The target was a TauD/TfdA family dioxygenase from Pseudomonadota.

Target sequence: MRVEGHAMTLTITPLTPHTGVDYVSNDQIENGRRIIPGETFHTDHSNHPCPPKATMLFAVELPSSGGDTQYVNMHDAYDDLPEKTKRRIEGLKAVHVYQSKYSPRPLGQITEESRRKLPDPGIHPLVRTHPENGRKALFLNPVRMESIIGMEDREALALIEALMRHATQKKYEYRHKWRDGDWVLWDNRSVMHQANPDYDMSERRYLYRLMLKGETPA

Starting minibinder sequence: MPTLLRQEIHNGRRVTITESGEVTVEDPSFILSLRDENRDLSPEEKFDVFEDIALKVFGVSPEDIEVYPA

The two are predicted to dock like this:
């Protein structure tokens, strides 16, 4: 099975007989250039009413250098917010769709069939409580966040941008430098991540991917 | 007593892996990274092992693996 998105089709194809296994690759070429999925900070599939709680990547083929993945700790980012900001965002909910009209990156066209199957919208708090450890986290995804309920779009965009600028500071970051045999498992309920197109695009980058069902954010 | 194969701390979280492949994570709410430095297994075989580890980390079953649309 292939995930179709962006100007070129990004395909998720199960490589093993196990259900739900797919991959991330730069095999898709558009205008003579490989396409790199996920190159701005995001969390996976927040347009779904029950977004995945965890994603795993396993490196199969890597470029000779570059292609790091950056992760940010949204528990720590939330904890460090001024109390005034915590009170301001408490109880706010955002509408997540496949492609926000305010997305910081272009998303490709999807087929009409894929669009009909979209689980949109996910209506989720800006501050979610992790169901296992009880900690609060910022739950942000500018690619998909279309609006904040009860807020003018200009104000909502400014708030999201300010929270993103805060949350993507280096002190919250783990930067993973991929090597052969690496795998990384992260908790989407407390993590944003981004891919980096900072490697020789003539080289293949190919990783197996697995996602685990999550809960409705509360 | 289980024999510890590896124990790591990622951002203040401790991970314990035994020779039997059991994984314990004190708080799975961020990120775990591992590297298999033994090259005896194919990528597919390694993926199956790490899939099992991921399921154990979150205390879930294979039916909790999901393909998300677009």
């Amino acid at each position: 099975m292939r995930v179709e998105g962006h100007a070129m089709t990004l395909t998720i194809t199960p490589l093993t007989p196990h259900t739900g296994v797919d991959y991330v690759s730069n095999d898709q070429i558009e205008n003579g250039r490989r396409i790199i999925p996920g190159e701005t900070f995001h969390t996976d599939h927040s347009n779904h009413p029950c977004p995945p709680k965890a994603t795993m990547l396993f490196a199969v083929e890597l470029p000779s250098s570059g292609g790091d993945t950056q992760y940010v700790n949204m528990h720590d980012a939330y904890d460090d917010l001024p109390e005034k900001t915590k009170r301001r965002i408490e109880g706010l909910k955002a509408v997540h769709v496949y492609q926000s009209k305010y997305s910081p990156r272009p998303l490709g066209q999807i087929t009409e069939e894929s669009r009909r199957k979209l689980p949109d919208p996910g209506i989720h708090p800006l501050v979610r409580t992790h169901p296992e450890n009880g900690r609060k986290a910022l739950f942000l995804n500018p690619v998909r966040m279309e609006s904040i309920i009860g807020m003018e779009d200009r104000e909502a965009l400014a708030l999201i941008e300010a929270l993103m600028r805060h949350a993507t500071q280096k002190k919250y970051e783990y930067r993973h430098k991929w090597r052969d045999g690496d795998w990384v498992l992260w908790d989407n309920r407390s993590v944003m991540h981004q891919a980096n197109p900072d490697y020789d695009m003539s080289e293949r980058r190919y990783l197996y991917r697995l996602m685990l069902k999550g809960e409705t954010p509360a | 007593m289980p024999t510890l194969l590896r124990q790591e701390i990622h951002n203040g979280r401790r991970v314990t892996i035994t020779e039997s492949g059991e994984v314990t994570v004190e708080d799975p709410s961020f990120i775990l990274s591992l590297r298999d430095e033994n090259r005896d297994l194919s990528p597919e075989e390694k993926f199956d092992v790490f899939e099992d580890i991921a399921l154990k980390v979150f205390g879930v079953s294979p039916e909790d693996i999901e393909v998300y649309p677009a």

All structures and binding outcomes described here were predicted by a model rather than measured.

The first variant swapped F to L at position 50, L to V at 55 and P to F at 69. Computed binding went down, and the starting design remained the parent. Binder F50 had rested against target M56, F58 and W183, while binder L55 grazed target L212 and binder P69 met target P119. The variant could not be placed reliably, so losing an aromatic ring at 50 was only a possible cause.

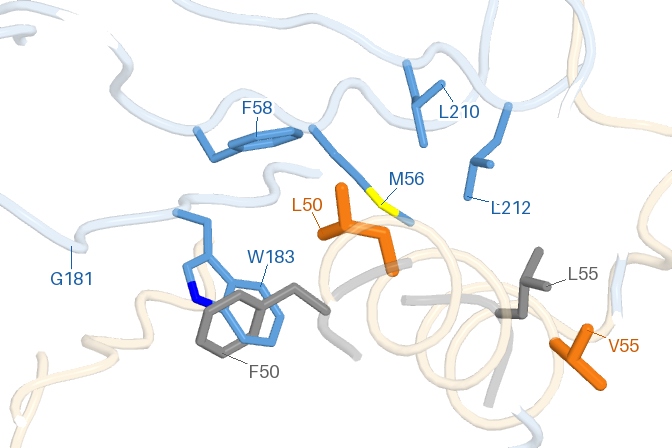
F to L at position 50 and L to V at 55, with old side chains gray, new ones orange and target residues, including M56, F58, W183 and L212, blue. Throughout, dashed lines are the polar contacts of just the one model drawn; the text counts only contacts that most of the models share.

With F to A at position 30, R to G at 35 and L to Y at 55, computed binding also went down. The parent's F30 had lain against target V72, N73, Y174 and V191, and its R35 had formed a salt bridge with target D182. Alanine and glycine could presumably replace neither side chain, although no dependable structure emerged to show it.

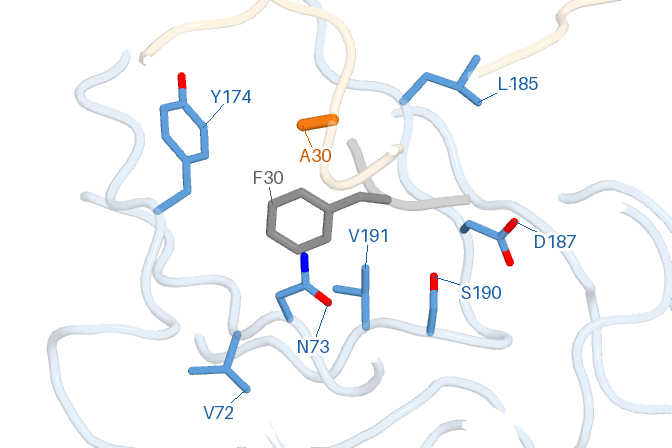
F to A at position 30, overlaid on the parent's pose near target V72, N73, Y174 and V191.

Swapping R to N at position 13, I to T at 31 and F to L at 58 lowered computed binding. Binder R13 had no lasting partner, but I31 had touched target Y71 and Y174, and binder F58 had sat among target K53, A54, L185 and L212. Both sites may have suffered from offering less nonpolar surface, though the variant's placement was uncertain.

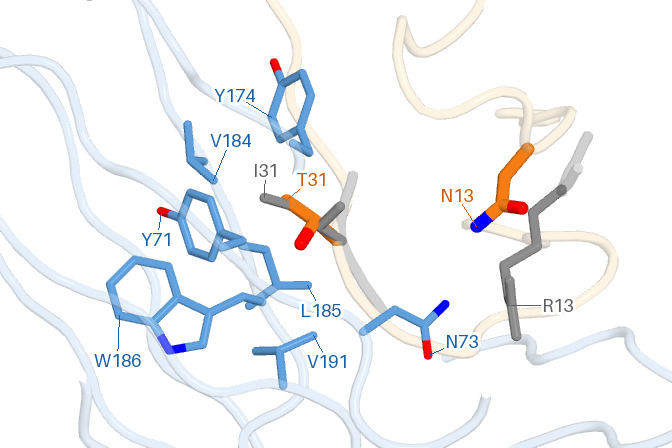
I to T at position 31 and R to N at 13, with target Y71, Y174 and V191.

The next variant carried R to Y at position 13, A to K at 54 and E to D at 66, and computed binding went down sharply. The small A54 on the binder's helix had faced target L185, a poor setting for a long, charged lysine. That mismatch was plausible, but without a trustworthy pose it remained an inference.

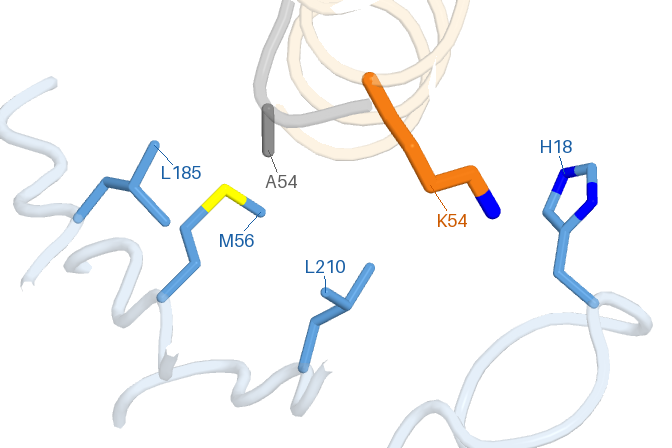
A to K at position 54, overlaid on the parent's pose near target H18, M56, L185 and L210.

After H to N at position 10, R to E at 14 and F to Y at 50, computed binding went up, and this variant became the parent. Binder N10 reached target Y174, where histidine had made no regular contact, while E14 stayed off the interface. Binder Y50 kept an aromatic ring against target M56, F58 and W183 and added a hydroxyl. The binder also shifted, bringing its F30 onto target H75 and S190, so no single swap could be credited.

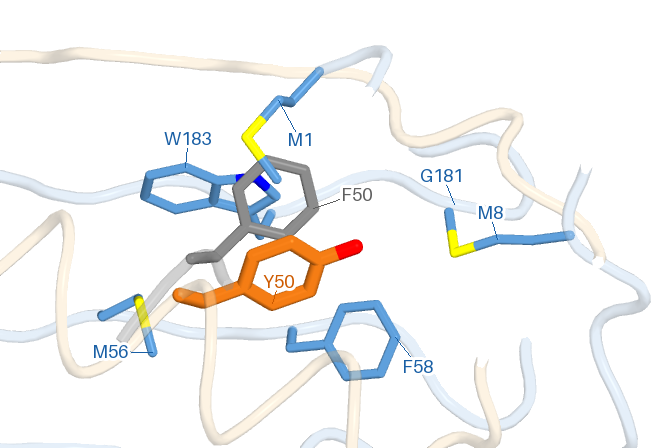
F to Y at position 50, beside target M56, F58, G181 and W183.

T to I at position 16, D to A at 48 and E to I at 66 left computed binding about level, and the parent was kept. Positions 16 and 48 did not engage the target. Binder I66, like the glutamate, lay against target K213 and shared a backbone hydrogen bond with target M211, suggesting that a negative charge was dispensable there.

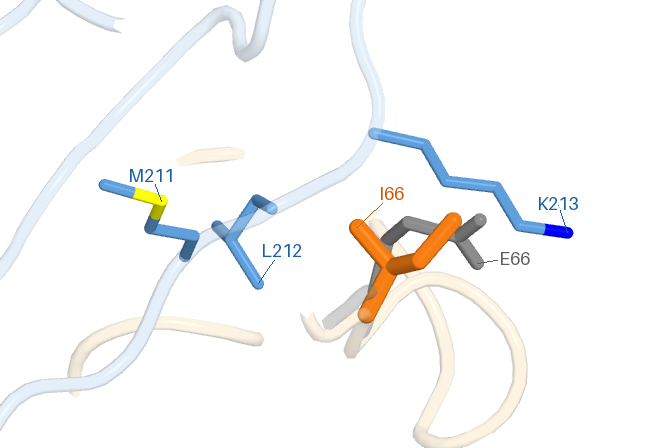
E to I at position 66, alongside target M211, L212 and K213.

Another variant combined I to F at position 31, P to M at 43 and E to M at 66. Computed binding went down. Binder F31 retained target Y71 and Y174 but traded V191 for W186. Binder M43 settled on target F58, and binder M66 reached target H48. These added contacts did not explain the decline.

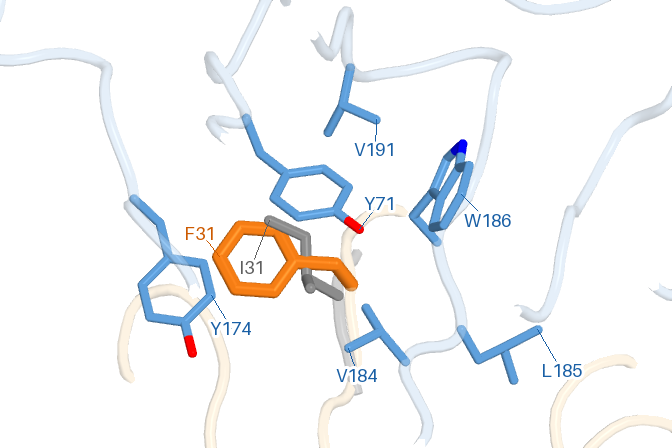
I to F at position 31, near target Y71, Y174, W186 and V191.

Swaps of S to D at position 33, E to T at 37 and R to Y at 39 sent computed binding down. Binder S33 had only brushed the target, whereas D33 hydrogen-bonded to target Y174 and touched V184. Positions 37 and 39 remained unengaged. As the pose moved, however, binder F30 left target H75 and S190. The contacts offered no clear cause, but a new hydrogen bond evidently did not ensure a predicted gain.

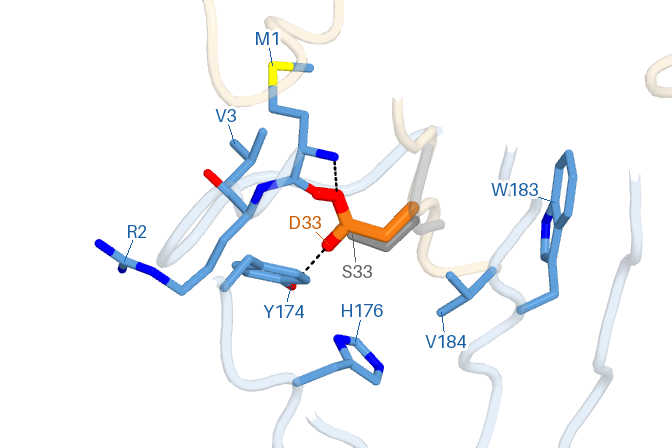
S to D at position 33, near target Y174, H176, W183 and V184.

With L to F at position 4, F to E at 58 and A to F at 70, computed binding fell steeply. Position 4 stayed clear of the target, and binder F70 extended its reach from target Y98 to I110, S114 and L118. Binder F58, however, had covered target A54, L185, D187 and L212, and glutamate held none of them. A carboxylate probably suited neither the leucines nor the nearby aspartate, outweighing anything gained at the tail.

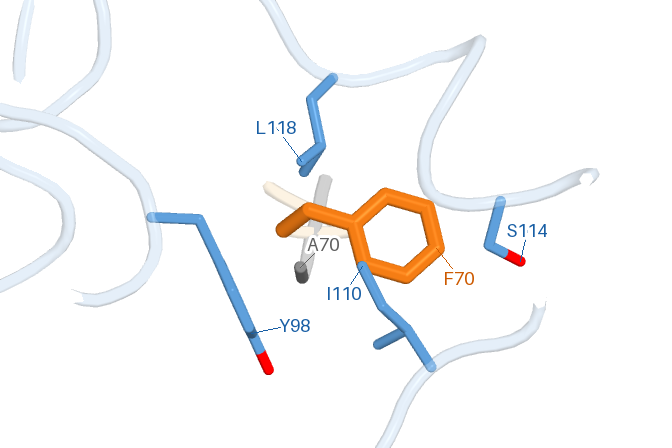
A to F at position 70, with target Y98, I110, S114 and L118.

Next came L to F at position 5, L to R at 41 and Y to F at 50. Computed binding went down by a large margin. Neither F5 nor R41 of the binder held on to the target, and F50 met the same target M56, F58 and W183 as tyrosine had. Elsewhere, binder I31 lost target V191 and binder F58 lost target D187. The result fitted a preference for tyrosine at 50, but that swap was never tested alone, and the contacts hardly explained so large a drop.

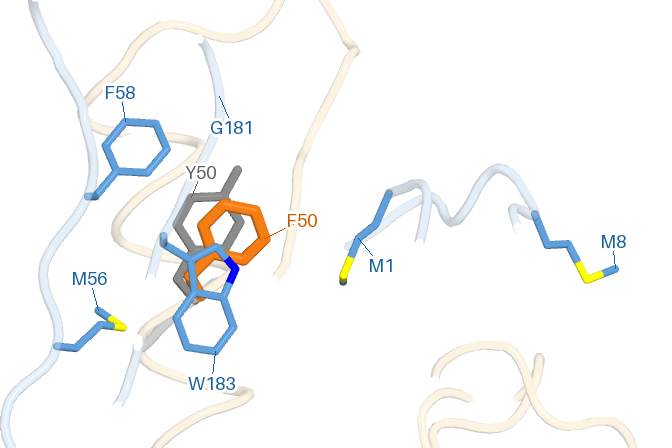
Y to F at position 50, beside target M56, F58, G181 and W183.

D to G at position 27, D to I at 36 and E to A at 51 drove computed binding up strongly, and all three passed into the new parent. Binder E51 had pressed against the nonpolar target L210, whereas A51 touched target H18. Binder I36 gave up a backbone hydrogen bond to target G181. Near G27, binder P28 moved onto target Y174 and binder F30 lost its backbone bond to target D187, while binder R13 gained a salt bridge with target E132. Removing a charge beside a leucine may have helped, as may the freedom glycine gave the loop.

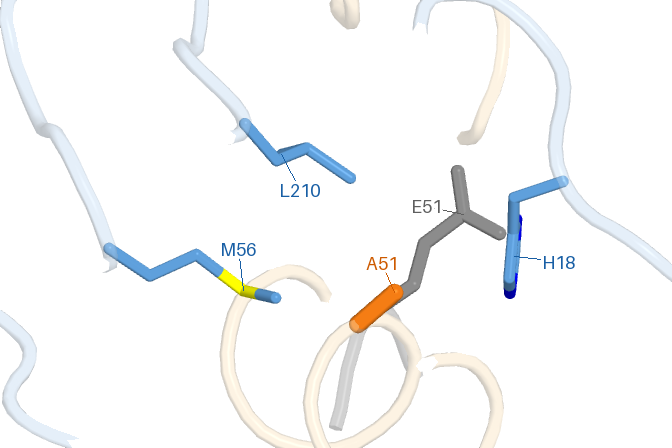
E to A at position 51, with target H18, M56 and L210.

On this parent, R to K at position 35, A to V at 51 and E to N at 66 brought computed binding down. Binder K35 bonded to the backbone of target D180 but lost arginine's salt bridge with target D182. Binder V51 reached target L15, M56 and L210, while its neighbour Y50 lost target M56 and a hydrogen bond to the backbone of target G181. Binder N66 kept the backbone pairing with target M211. The missing salt bridge, or a helix nudged aside by valine, could have been responsible.

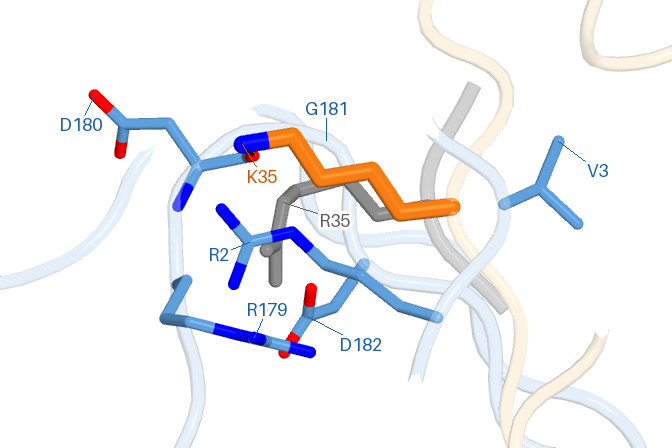
R to K at position 35, near target R179, D180, G181 and D182.

The following variant swapped P to T at position 2, Q to P at 7 and D to E at 52. Computed binding went up, making it the parent. Positions 2 and 7 made no persistent contact before or after. Binder D52 had skimmed target H18, whereas the longer E52 lay against target L10. That extra reach may have helped, although effects of the other swaps on the binder's fold could not be excluded.

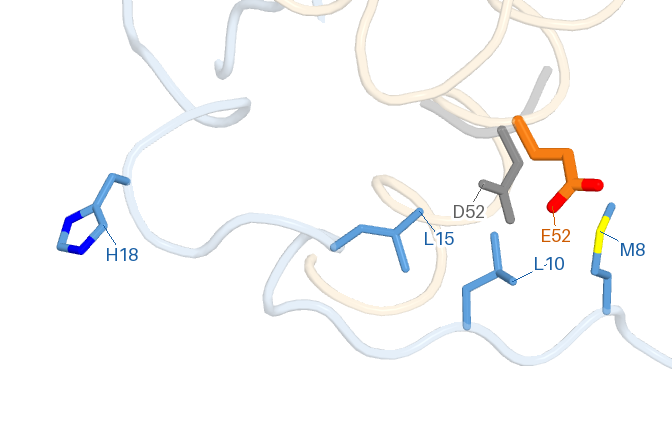
D to E at position 52, with target M8, L10, L15 and H18.

With L to M at position 32, L to E at 34 and E to F at 52, computed binding went far down. The binder's strand kept its backbone bonds to target W183 and L185, but M32 no longer touched the tryptophan, and E34 set a charge against it. Binder F52 also lost target L10. The likely lesson was that strand pairing needed the support of nonpolar side chains over target W183.

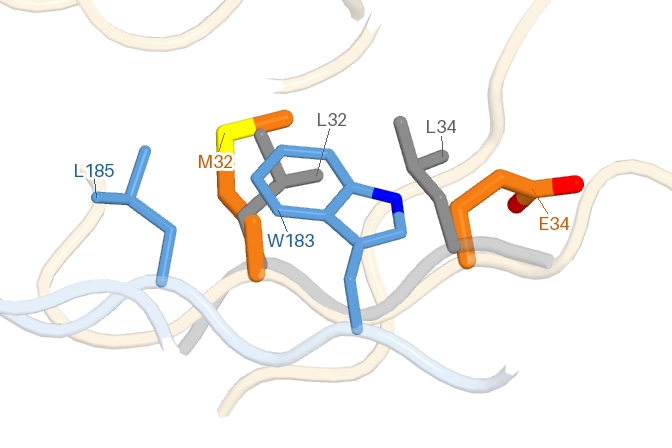
L to M at position 32 and L to E at 34, with target W183 and L185.

F to V at position 30, F to Y at 47 and A to L at 51 produced a large drop in computed binding. Binder V30 lost target Y71, N73 and Y174, despite regaining the backbone bond to target D187. Binder Y47 kept target V21 and Y208 but lost M56, F58 and L210, and binder L51 made only glancing contact. A hydroxyl, tolerated at 50, may have fitted poorly in the largely nonpolar pocket around 47.

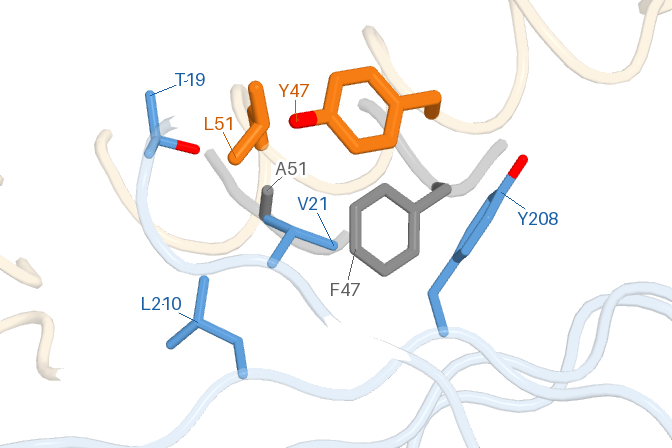
F to Y at position 47 and A to L at 51, with the parent overlaid on the new pose near target T19, V21, Y208 and L210.

Swapping I to V at position 31, V to A at 49 and F to I at 58 took computed binding down sharply. Binder V31 preserved contact with target Y71 and Y174, and position 49 remained marginal. Binder I58 held only target L185, where phenylalanine had also spanned K53, A54, D187 and L212. Together with the leucine and glutamate variants, this suggested that the site needed a broad ring as well as nonpolar character.

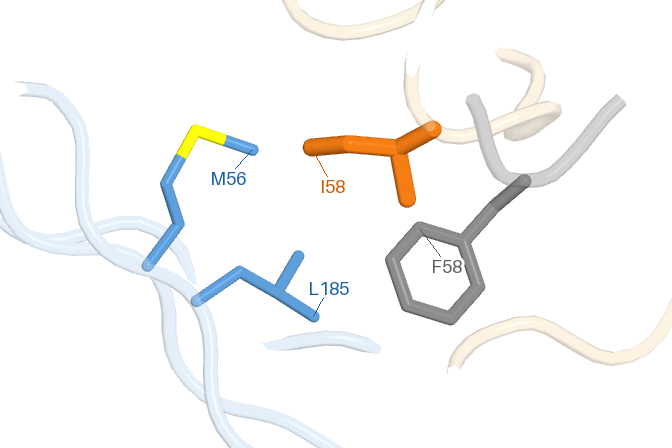
F to I at position 58, with the parent overlaid on the new pose near target M56 and L185.

The best design therefore carried H to N at position 10, R to E at 14 and F to Y at 50; then D to G at 27, D to I at 36 and E to A at 51; and finally P to T at 2, Q to P at 7 and D to E at 52. Its computed binding was far above that of the start, and its interface was predicted with confidence.

Final sequence: MTTLLRPEINNGREVTITESGEVTVEGPSFILSLRIENRDLSPEEKFDVYAEIALKVFGVSPEDIEVYPA

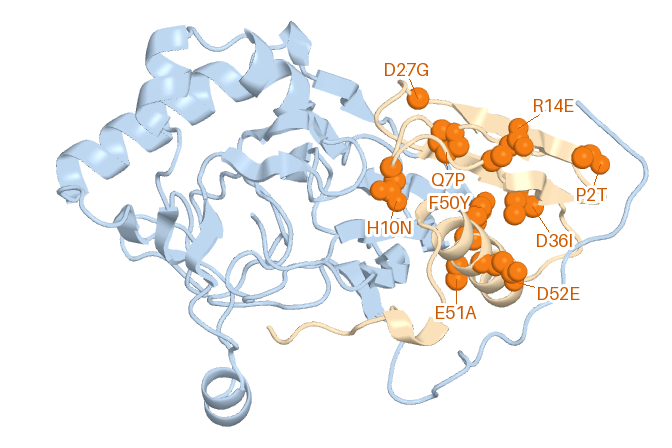
The final complex, with the target pale blue, the binder pale orange and side chains that differ from the start as orange spheres.

Although swaps always came in groups, the predictions favored a recognizable pattern. Aromatic binder residues carried much of the interface: F30 against target Y71, Y174 and V191; F47 among target V21, M56, F58, Y208 and L210; Y50 over target M56, F58 and W183; and F58 across target A54, L185 and L212. Binder L32 and L34 paired their backbones with target L185 and W183 while covering them with nonpolar side chains, and isoleucine was favored at 31. The binder's tail paired with target K213 and M211 through backbone positions 64 and 66.

The predictions also favored alanine at binder positions 51 and 54, glutamate at 52, and arginines at 13 and 35 opposite target E132 and D182. They disfavored variants that shrank the binder's aromatic anchors, added a hydroxyl at 47, or put charge at 34, 54 or 58, and extra contacts at the edges did not make up for losses in the nonpolar centre.